Biochemist: The target is a DUF1540 domain-containing protein from Bacillota.

Target sequence: MTKLNCCVESCAFNKSECCCLNNIEVGGHKAEAPTNTCCQSFEEKSEAFTNDAMEPEMHLEVACEAKNCVYNSQGMCDAEHIDIAGISASAIGETLCATFHCE

Starting minibinder: SMVKELKKVKKRLWKFYFKQNKKYQKELKYLMRLAKKGVDKKMVKMMAKEVLQQMKKEKKIHREQMMVLRKMIRKEIKKQQ

Computed backbone of the complex, before any changes:
Amino acid sequence: MTKLNCCVESCAFNKSECCCLNNIEVGGHKAEAPTNTCCQSFEEKSEAFTNDAMEPEMHLEVACEAKNCVYNSQGMCDAEHIDIAGISASAIGETLCATFHCE
Amino acid sequence: SMVKELKKVKKRLWKFYFKQNKKYQKELKYLMRLAKKGVDKKMVKMMAKEVLQQMKKEKKIHREQMMVLRKMIRKEIKKQQ
């Protein structure tokens, strides 16, 4: 499992800069920079939906399409820590993995 | 080798875990859309709570399975040294 920090407070699954999902998918099959990646699990927060049963956790499993990332191991992220960015994002494309690095 | 077989089991469990949780994410997103449309908010909250509880149980099982597999792999690697 990977430690996740997520600053995307507009995401319905974000709680205390953590993610309430068990896993996420990072897109960016041909990414060359962090801005070419995204969190495909993003969902825009709505005031119409609130659930007290959501529990933020620091660790989750990360699948990643960016095969050229140094942390990508056969589609799984093996980084100890990743940051998901995109403050005030309203769509998947406005999010990114700030930890992405290619050589 | 036994290390190779253990790593295969780990990968299969990881893929299964991901597939199951993708279904839960889709269910939660669907429920959120129903709530936005003003569909019975009490029922939507109850259904979402059930999905979240199942996700929590599966995450606990997955962590325990991965911990066991990591220990078994380390032990087998030491036996081969």

Structural biologist: All structures and binding effects here are computed rather than measured, and may be mistaken.

Biochemist: Does the binder hold the target more tightly with Gln25→Arg?

Structural biologist: No, predicted binding is far weaker. Gln25, in the first helix, rests against target Leu21 and hydrogen-bonds to Asn23. With arginine, no reliable complex emerges, perhaps because the longer, charged side chain fits poorly there.

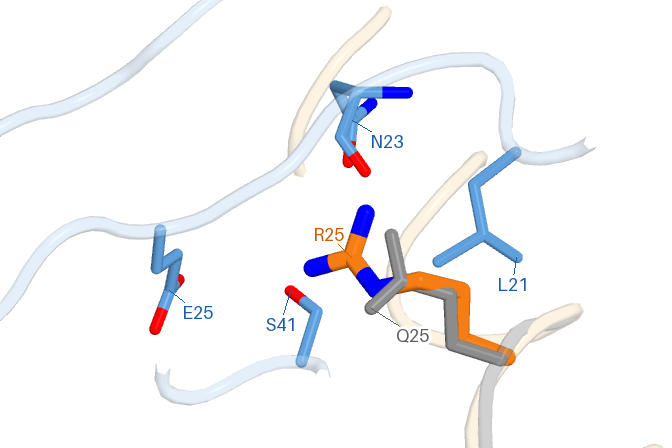
Gln25→Arg laid onto the earlier pose near target Leu21 and Asn23, with the old side chain gray, the new one orange and target residues blue. In every panel, a dashed line is a polar contact in that particular model; only those that persist from model to model count as bonds in the text.

Biochemist: Would you keep Lys22→Glu + Gln25→Leu + Lys29→Tyr + Met32→Ile?

Structural biologist: Drop it; predicted binding suffers badly, and the placement becomes uncertain. Glutamate replaces a salt-bridge partner of target Glu25 with a like charge, and leucine cannot make Gln25's side-chain hydrogen bonds. Positions 29 and 32 border target Phe13. No single mutation can be blamed.

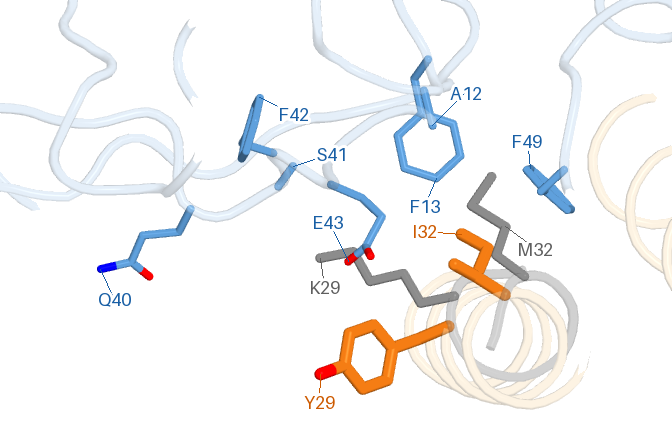
Met32→Ile and Lys29→Tyr near target Phe13, Glu43 and Phe49.

Biochemist: Would Gln25→Arg + Lys36→Leu compromise the hold?

Structural biologist: Yes, severely, in the prediction, which finds no dependable pose. Lys36 originally lies against target Ser46, but the arginine alone is already this damaging, so we learn little about leucine.

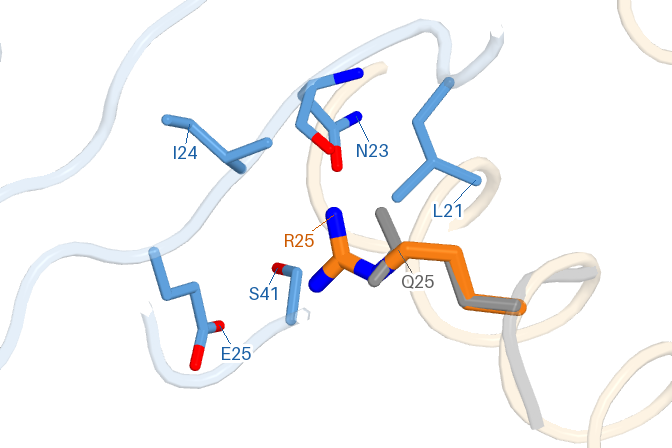
Gln25→Arg laid onto the earlier pose beside target Leu21, Asn23 and Ser41.

Biochemist: Does Leu52→Lys, in the second helix, tighten binding?

Structural biologist: No, modelled binding is weaker. Leucine covers target Ala53 and Met54, while lysine reaches only Met54, apparently giving up nonpolar contact without finding a charged partner in this design. The binder's Lys11 also loses its hydrogen bond to target Gln74.

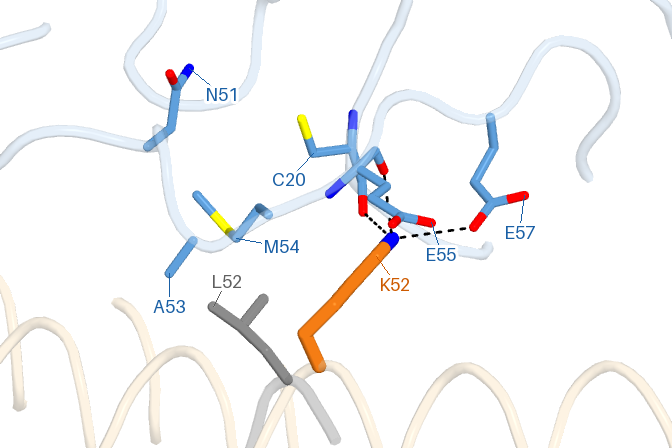
Leu52→Lys near target Ala53 and Met54.

Biochemist: Keep or drop Trp14→Ile + Phe18→Tyr + Ala35→Gly + Leu52→Tyr?

Structural biologist: Drop it; predicted binding suffers. Trp14 hydrogen-bonds to target Glu61 and covers Ala63 and Met76, whereas isoleucine only grazes that patch. Glycine loses target Phe49. Tyr18 and Tyr52 add hydrogen bonds to target Glu25 and the Glu55 backbone, respectively, but these seemingly don't repay the lost packing.

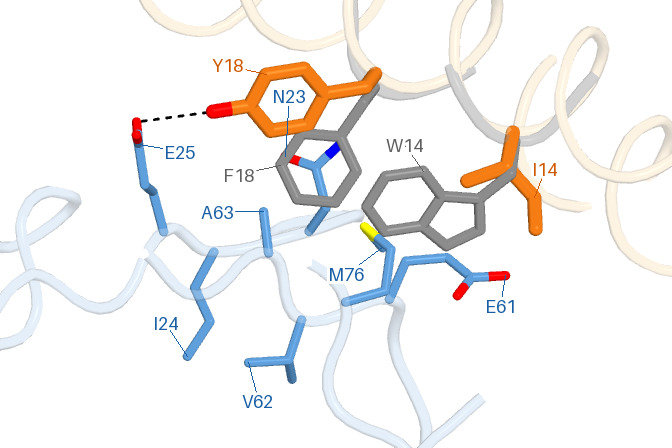
Phe18→Tyr and Trp14→Ile near target Glu25, Glu61, Ala63 and Met76.

Biochemist: Is Tyr17→Phe + Met32→Ile likely to loosen the grip?

Structural biologist: Unlikely; it is predicted to tighten, and this becomes the running best. Phe17 keeps tyrosine's contacts with target Asn22 and Glu61, so the hydroxyl looks dispensable. Ile32 stays against target Phe13 and Phe49, trading Ala12 for Glu43, and the binder's Arg33 gains a salt bridge to that glutamate. Either mutation could be responsible.

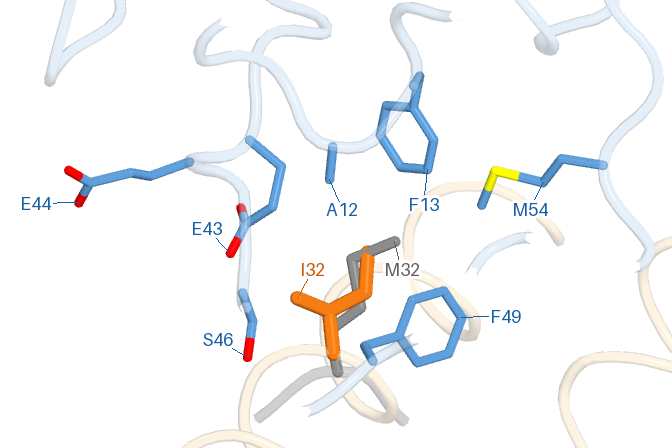
Met32→Ile among target Phe13, Glu43 and Phe49.

Biochemist: Does Phe17→Met + Lys45→Arg + Met55→Phe + Lys56→Glu bind more tightly than that?

Structural biologist: No, computed binding is much weaker. Met17 makes no lasting contact, and Phe55 loses methionine's packing and backbone hydrogen bond with target Asn22. Glu56 gives up a salt bridge to target Glu55 and sits near the like-charged Glu57. Arg45 gains a hydrogen bond to the target's Ala48 backbone, but the losses appear to dominate.

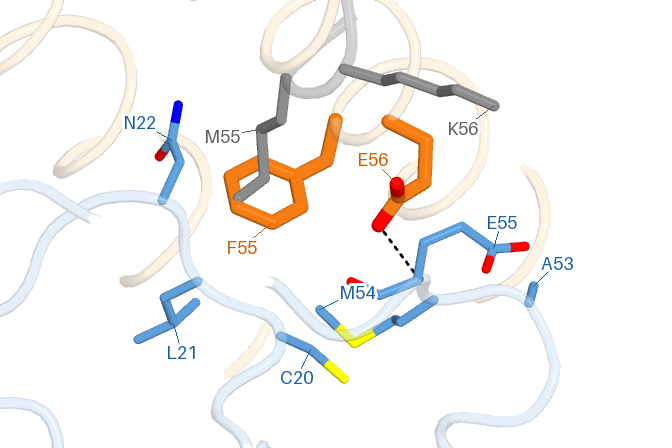
Met55→Phe and Lys56→Glu near target Leu21, Asn22, Met54 and Glu55.

Biochemist: Is Lys22→His + Leu28→Ile worth keeping?

Structural biologist: No, predicted binding falls. Isoleucine still meets target Phe13, as leucine does, but the shorter, mostly neutral histidine hardly reaches target Glu25. The lost salt bridge is the likelier cause, though this step doesn't isolate it.

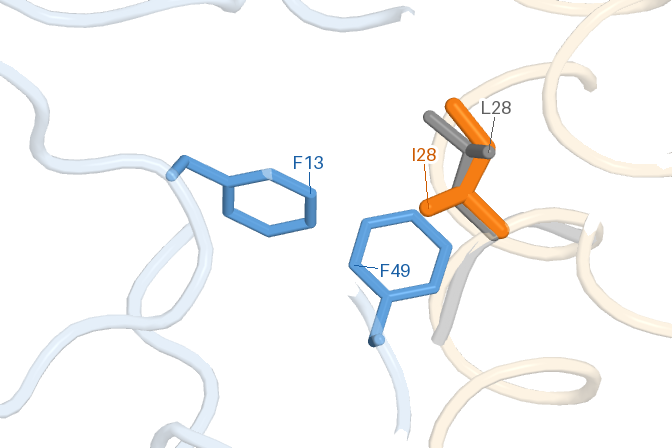
Leu28→Ile near target Phe13 and Phe49.

Biochemist: Would Gln25→Asn compromise the hold?

Structural biologist: Unlikely; the modelled hold tightens, giving a new running best. Asparagine preserves the contact with target Leu21 and the hydrogen bonds to Asn23, though not the one Gln25 now makes to Ser41. The binder's Lys36 gains a salt bridge to target Glu43. A shorter amide may let the helix settle more comfortably.

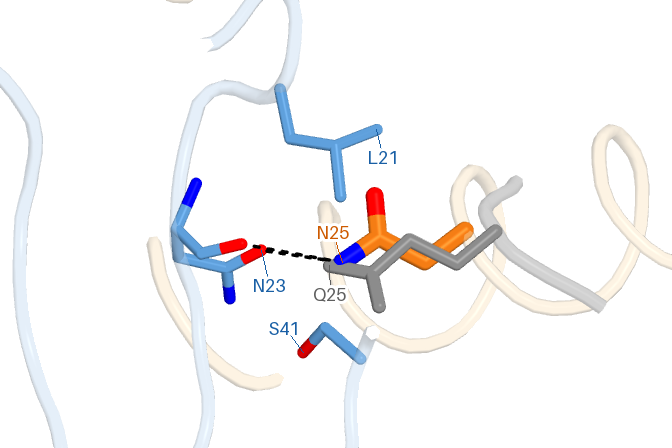
Gln25→Asn beside target Leu21, Asn23 and Ser41.

Biochemist: Does Phe18→Gln strengthen binding?

Structural biologist: No, predicted binding is essentially unchanged, so Phe18 stays. The ring spans target Asn23, Ile24, Glu25, Glu61 and Ala63, while glutamine only touches and hydrogen-bonds to Asn23. The contacts don't explain why losing so much costs so little.

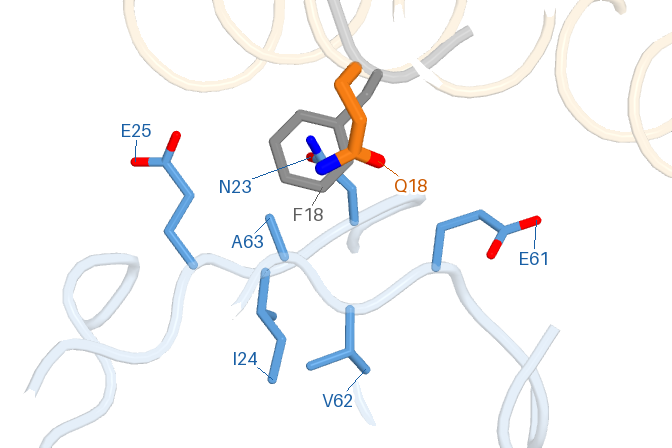
Phe18→Gln near target Asn23, Ile24, Glu61 and Ala63.

Biochemist: Would you keep Lys36→Phe?

Structural biologist: Drop it; predicted binding suffers greatly, with no trustworthy placement. Lys36 pairs with target Glu43, hydrogen-bonds to the Glu44 backbone and touches Ser46. A nonpolar ring offers neither charge nor donor, so it probably suits this acidic loop poorly.

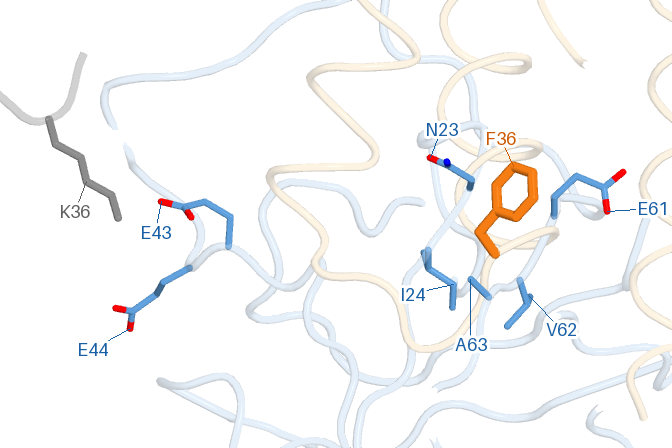
Lys36→Phe laid onto the earlier pose, with target Glu43 and Glu44 among the residues drawn.

Biochemist: Would His62→Leu weaken the grip?

Structural biologist: Yes, the prediction is far worse. Histidine lies against target Glu61 and hydrogen-bonds to it; leucine merely brushes target Met1. The binder's Trp14 and Phe18 also shed contacts, suggesting that a donor here helps seat both helices.

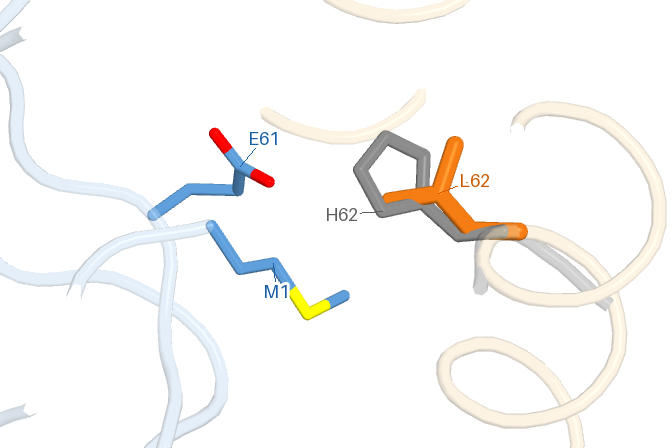
His62→Leu near target Met1 and Glu61.

Biochemist: Does Leu28→Lys bind more tightly than the running best?

Structural biologist: No, it is predicted to bind far more weakly, and no convincing complex forms. Leu28 sits against target Phe13, where burying a charge is probably costly.

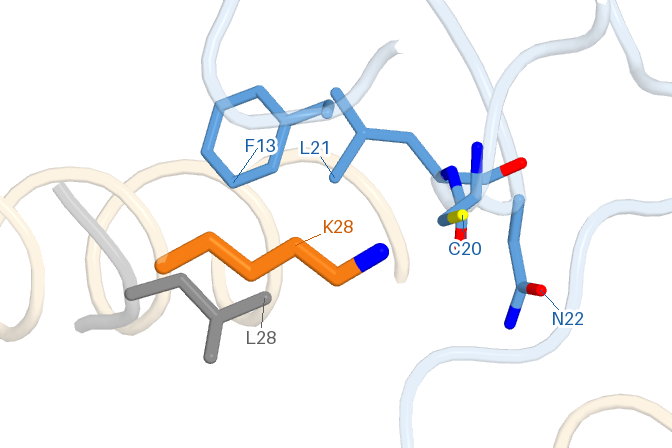
Leu28→Lys laid onto the earlier pose near target Phe13 and Leu21.

Biochemist: Keep or drop Trp14→Phe + Asn21→Gln + Asn25→Leu + Ile32→Met?

Structural biologist: Drop it; modelled binding suffers and the binder shifts position. Phe14 retains nonpolar contacts but cannot hydrogen-bond to target Glu61, and Leu25 loses the bonds to target Asn23. Met32 keeps only target Phe49, while Gln21 preserves the bond to target Asn22. Lost polar anchors may explain the shift.

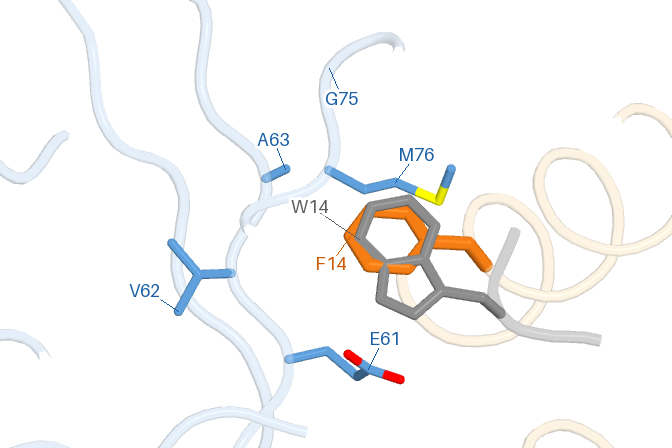
Trp14→Phe against target Glu61, Val62, Ala63 and Met76.

Biochemist: Is Phe17→Lys likely to compromise the hold?

Structural biologist: Yes, heavily, according to the prediction. The ring rests on target Asn22 and Glu61, but lysine finds no stable partner despite the nearby acid. Methionine also fails to engage here, so a flat ring seems to matter more than charge.

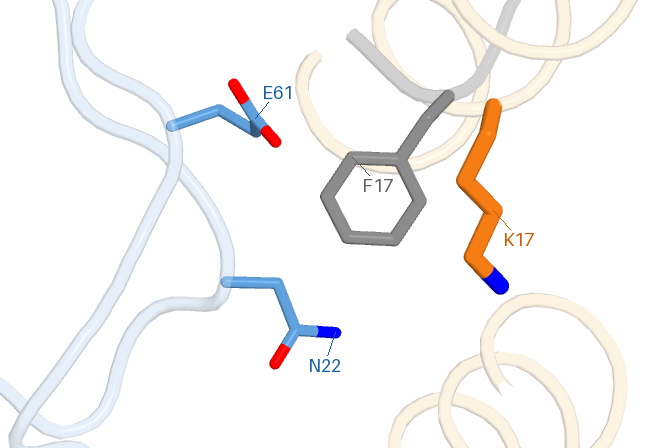
Phe17→Lys near target Asn22 and Glu61.

Biochemist: Does Phe18→Met + Leu52→Lys + His62→Tyr + Arg63→Glu tighten binding?

Structural biologist: Yes, predicted binding is tighter, and this becomes the running best. Met18 retains target Asn23, Glu61 and Ala63. Tyr62 keeps the hydrogen bond to target Glu61 and adds contact with Met1, which the binder's Glu63 also touches, at the cost of arginine's salt bridge to target Glu57. Lys52 now pairs with that glutamate and hydrogen-bonds to the target backbone at Cys20 and Glu55.

Lys52 alone is unfavorable in the starting design, so context seems to matter: removing Arg63 may free target Glu57 for it. No one mutation can take the credit.

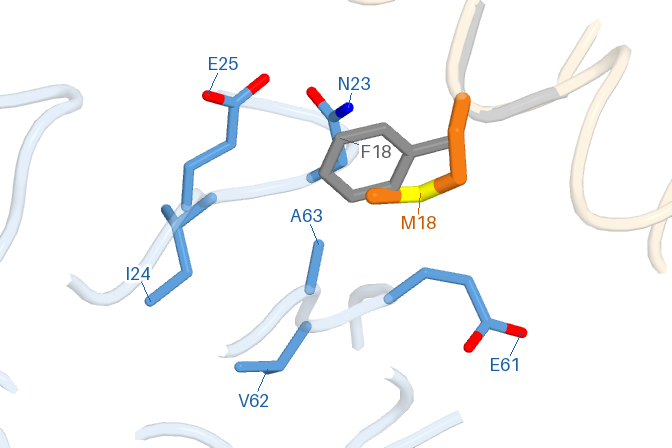
Phe18→Met beside target Asn23, Glu61 and Ala63.

Biochemist: Would you keep Met55→Trp?

Structural biologist: Drop it; computed binding falls sharply. Tryptophan still touches target Asn22 but loses methionine's backbone hydrogen bond to it and the contact with Leu21. The binder's Phe17 and Asn21 lose their packing against Asn22 too, as though the bulky ring crowds the site.

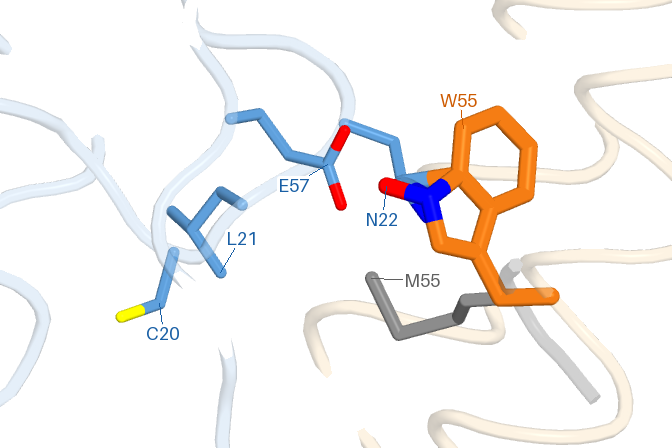
Met55→Trp near target Leu21 and Asn22.

Biochemist: Would Asn21→His + Arg33→Tyr + Lys49→Tyr + Met55→Tyr compromise the hold?

Structural biologist: Yes, severely; the prediction no longer places the binder reliably. The mutations replace both Asn21 and Met55 around target Asn22, Arg33's salt bridge to target Glu43, and Lys49 beside target Ala53. Another ring at 55 is suspect, but its effect can't be separated.

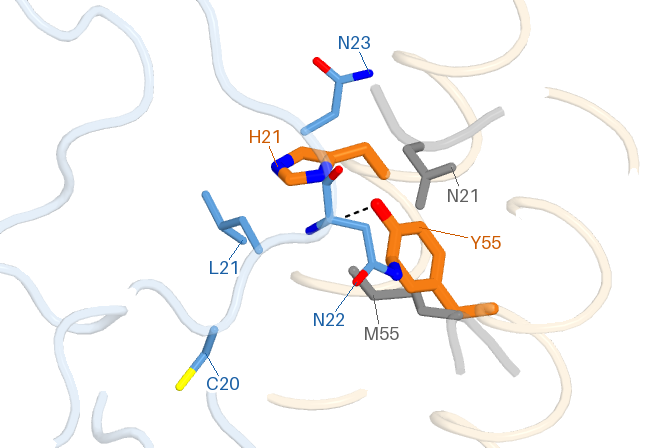
Asn21→His and Met55→Tyr around target Leu21, Asn22 and Asn23.

Biochemist: Which design is best overall?

Structural biologist: The one carrying Tyr17→Phe + Phe18→Met + Gln25→Asn + Met32→Ile + Leu52→Lys + His62→Tyr + Arg63→Glu. Its predicted binding is far better than the start's, with a confidently modelled interface.

Final sequence: SMVKELKKVKKRLWKFFMKQNKKYNKELKYLIRLAKKGVDKKMVKMMAKEVKQQMKKEKKIYEEQMMVLRKMIRKEIKKQQ

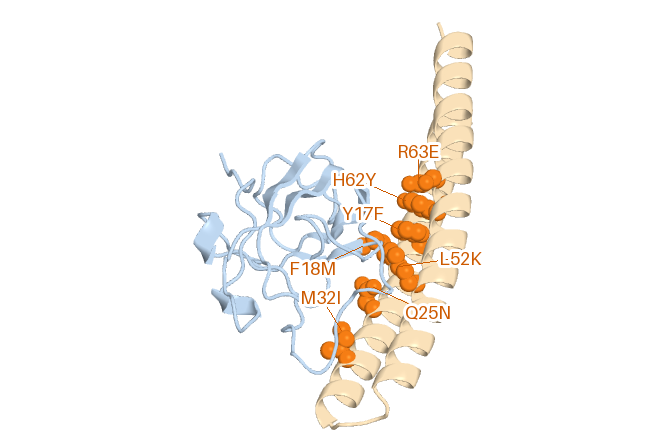
The whole final complex, with the target pale blue, the binder pale orange and side chains that differ from the start as orange spheres.

Biochemist: What does this target want from a binder?

Structural biologist: Around target Glu61, the predictions favor rings: Trp14 and histidine or tyrosine at 62 as hydrogen-bond donors, with Phe17 alongside. Binder position 18 is more forgiving. Around target Leu21, Asn22 and Asn23, they favor compact amides at binder positions 21 and 25 and a flexible Met55. Target Phe13 and Phe49 suit nonpolar partners, Leu28 and Ile32.

They also favor positive charges facing the target's acids: Lys22 for Glu25, Arg33 and Lys36 for Glu43, Lys56 for Glu55, and Lys59 for Glu57, joined by Lys52 in the right context.

An acidic target doesn't welcome positive charge everywhere, though. The predictions argue against lysine at binder positions 17 and 28, arginine at 25, bulky rings at 36 and 55, and nonpolar replacements that remove hydrogen bonds to target Glu61 or Asn23.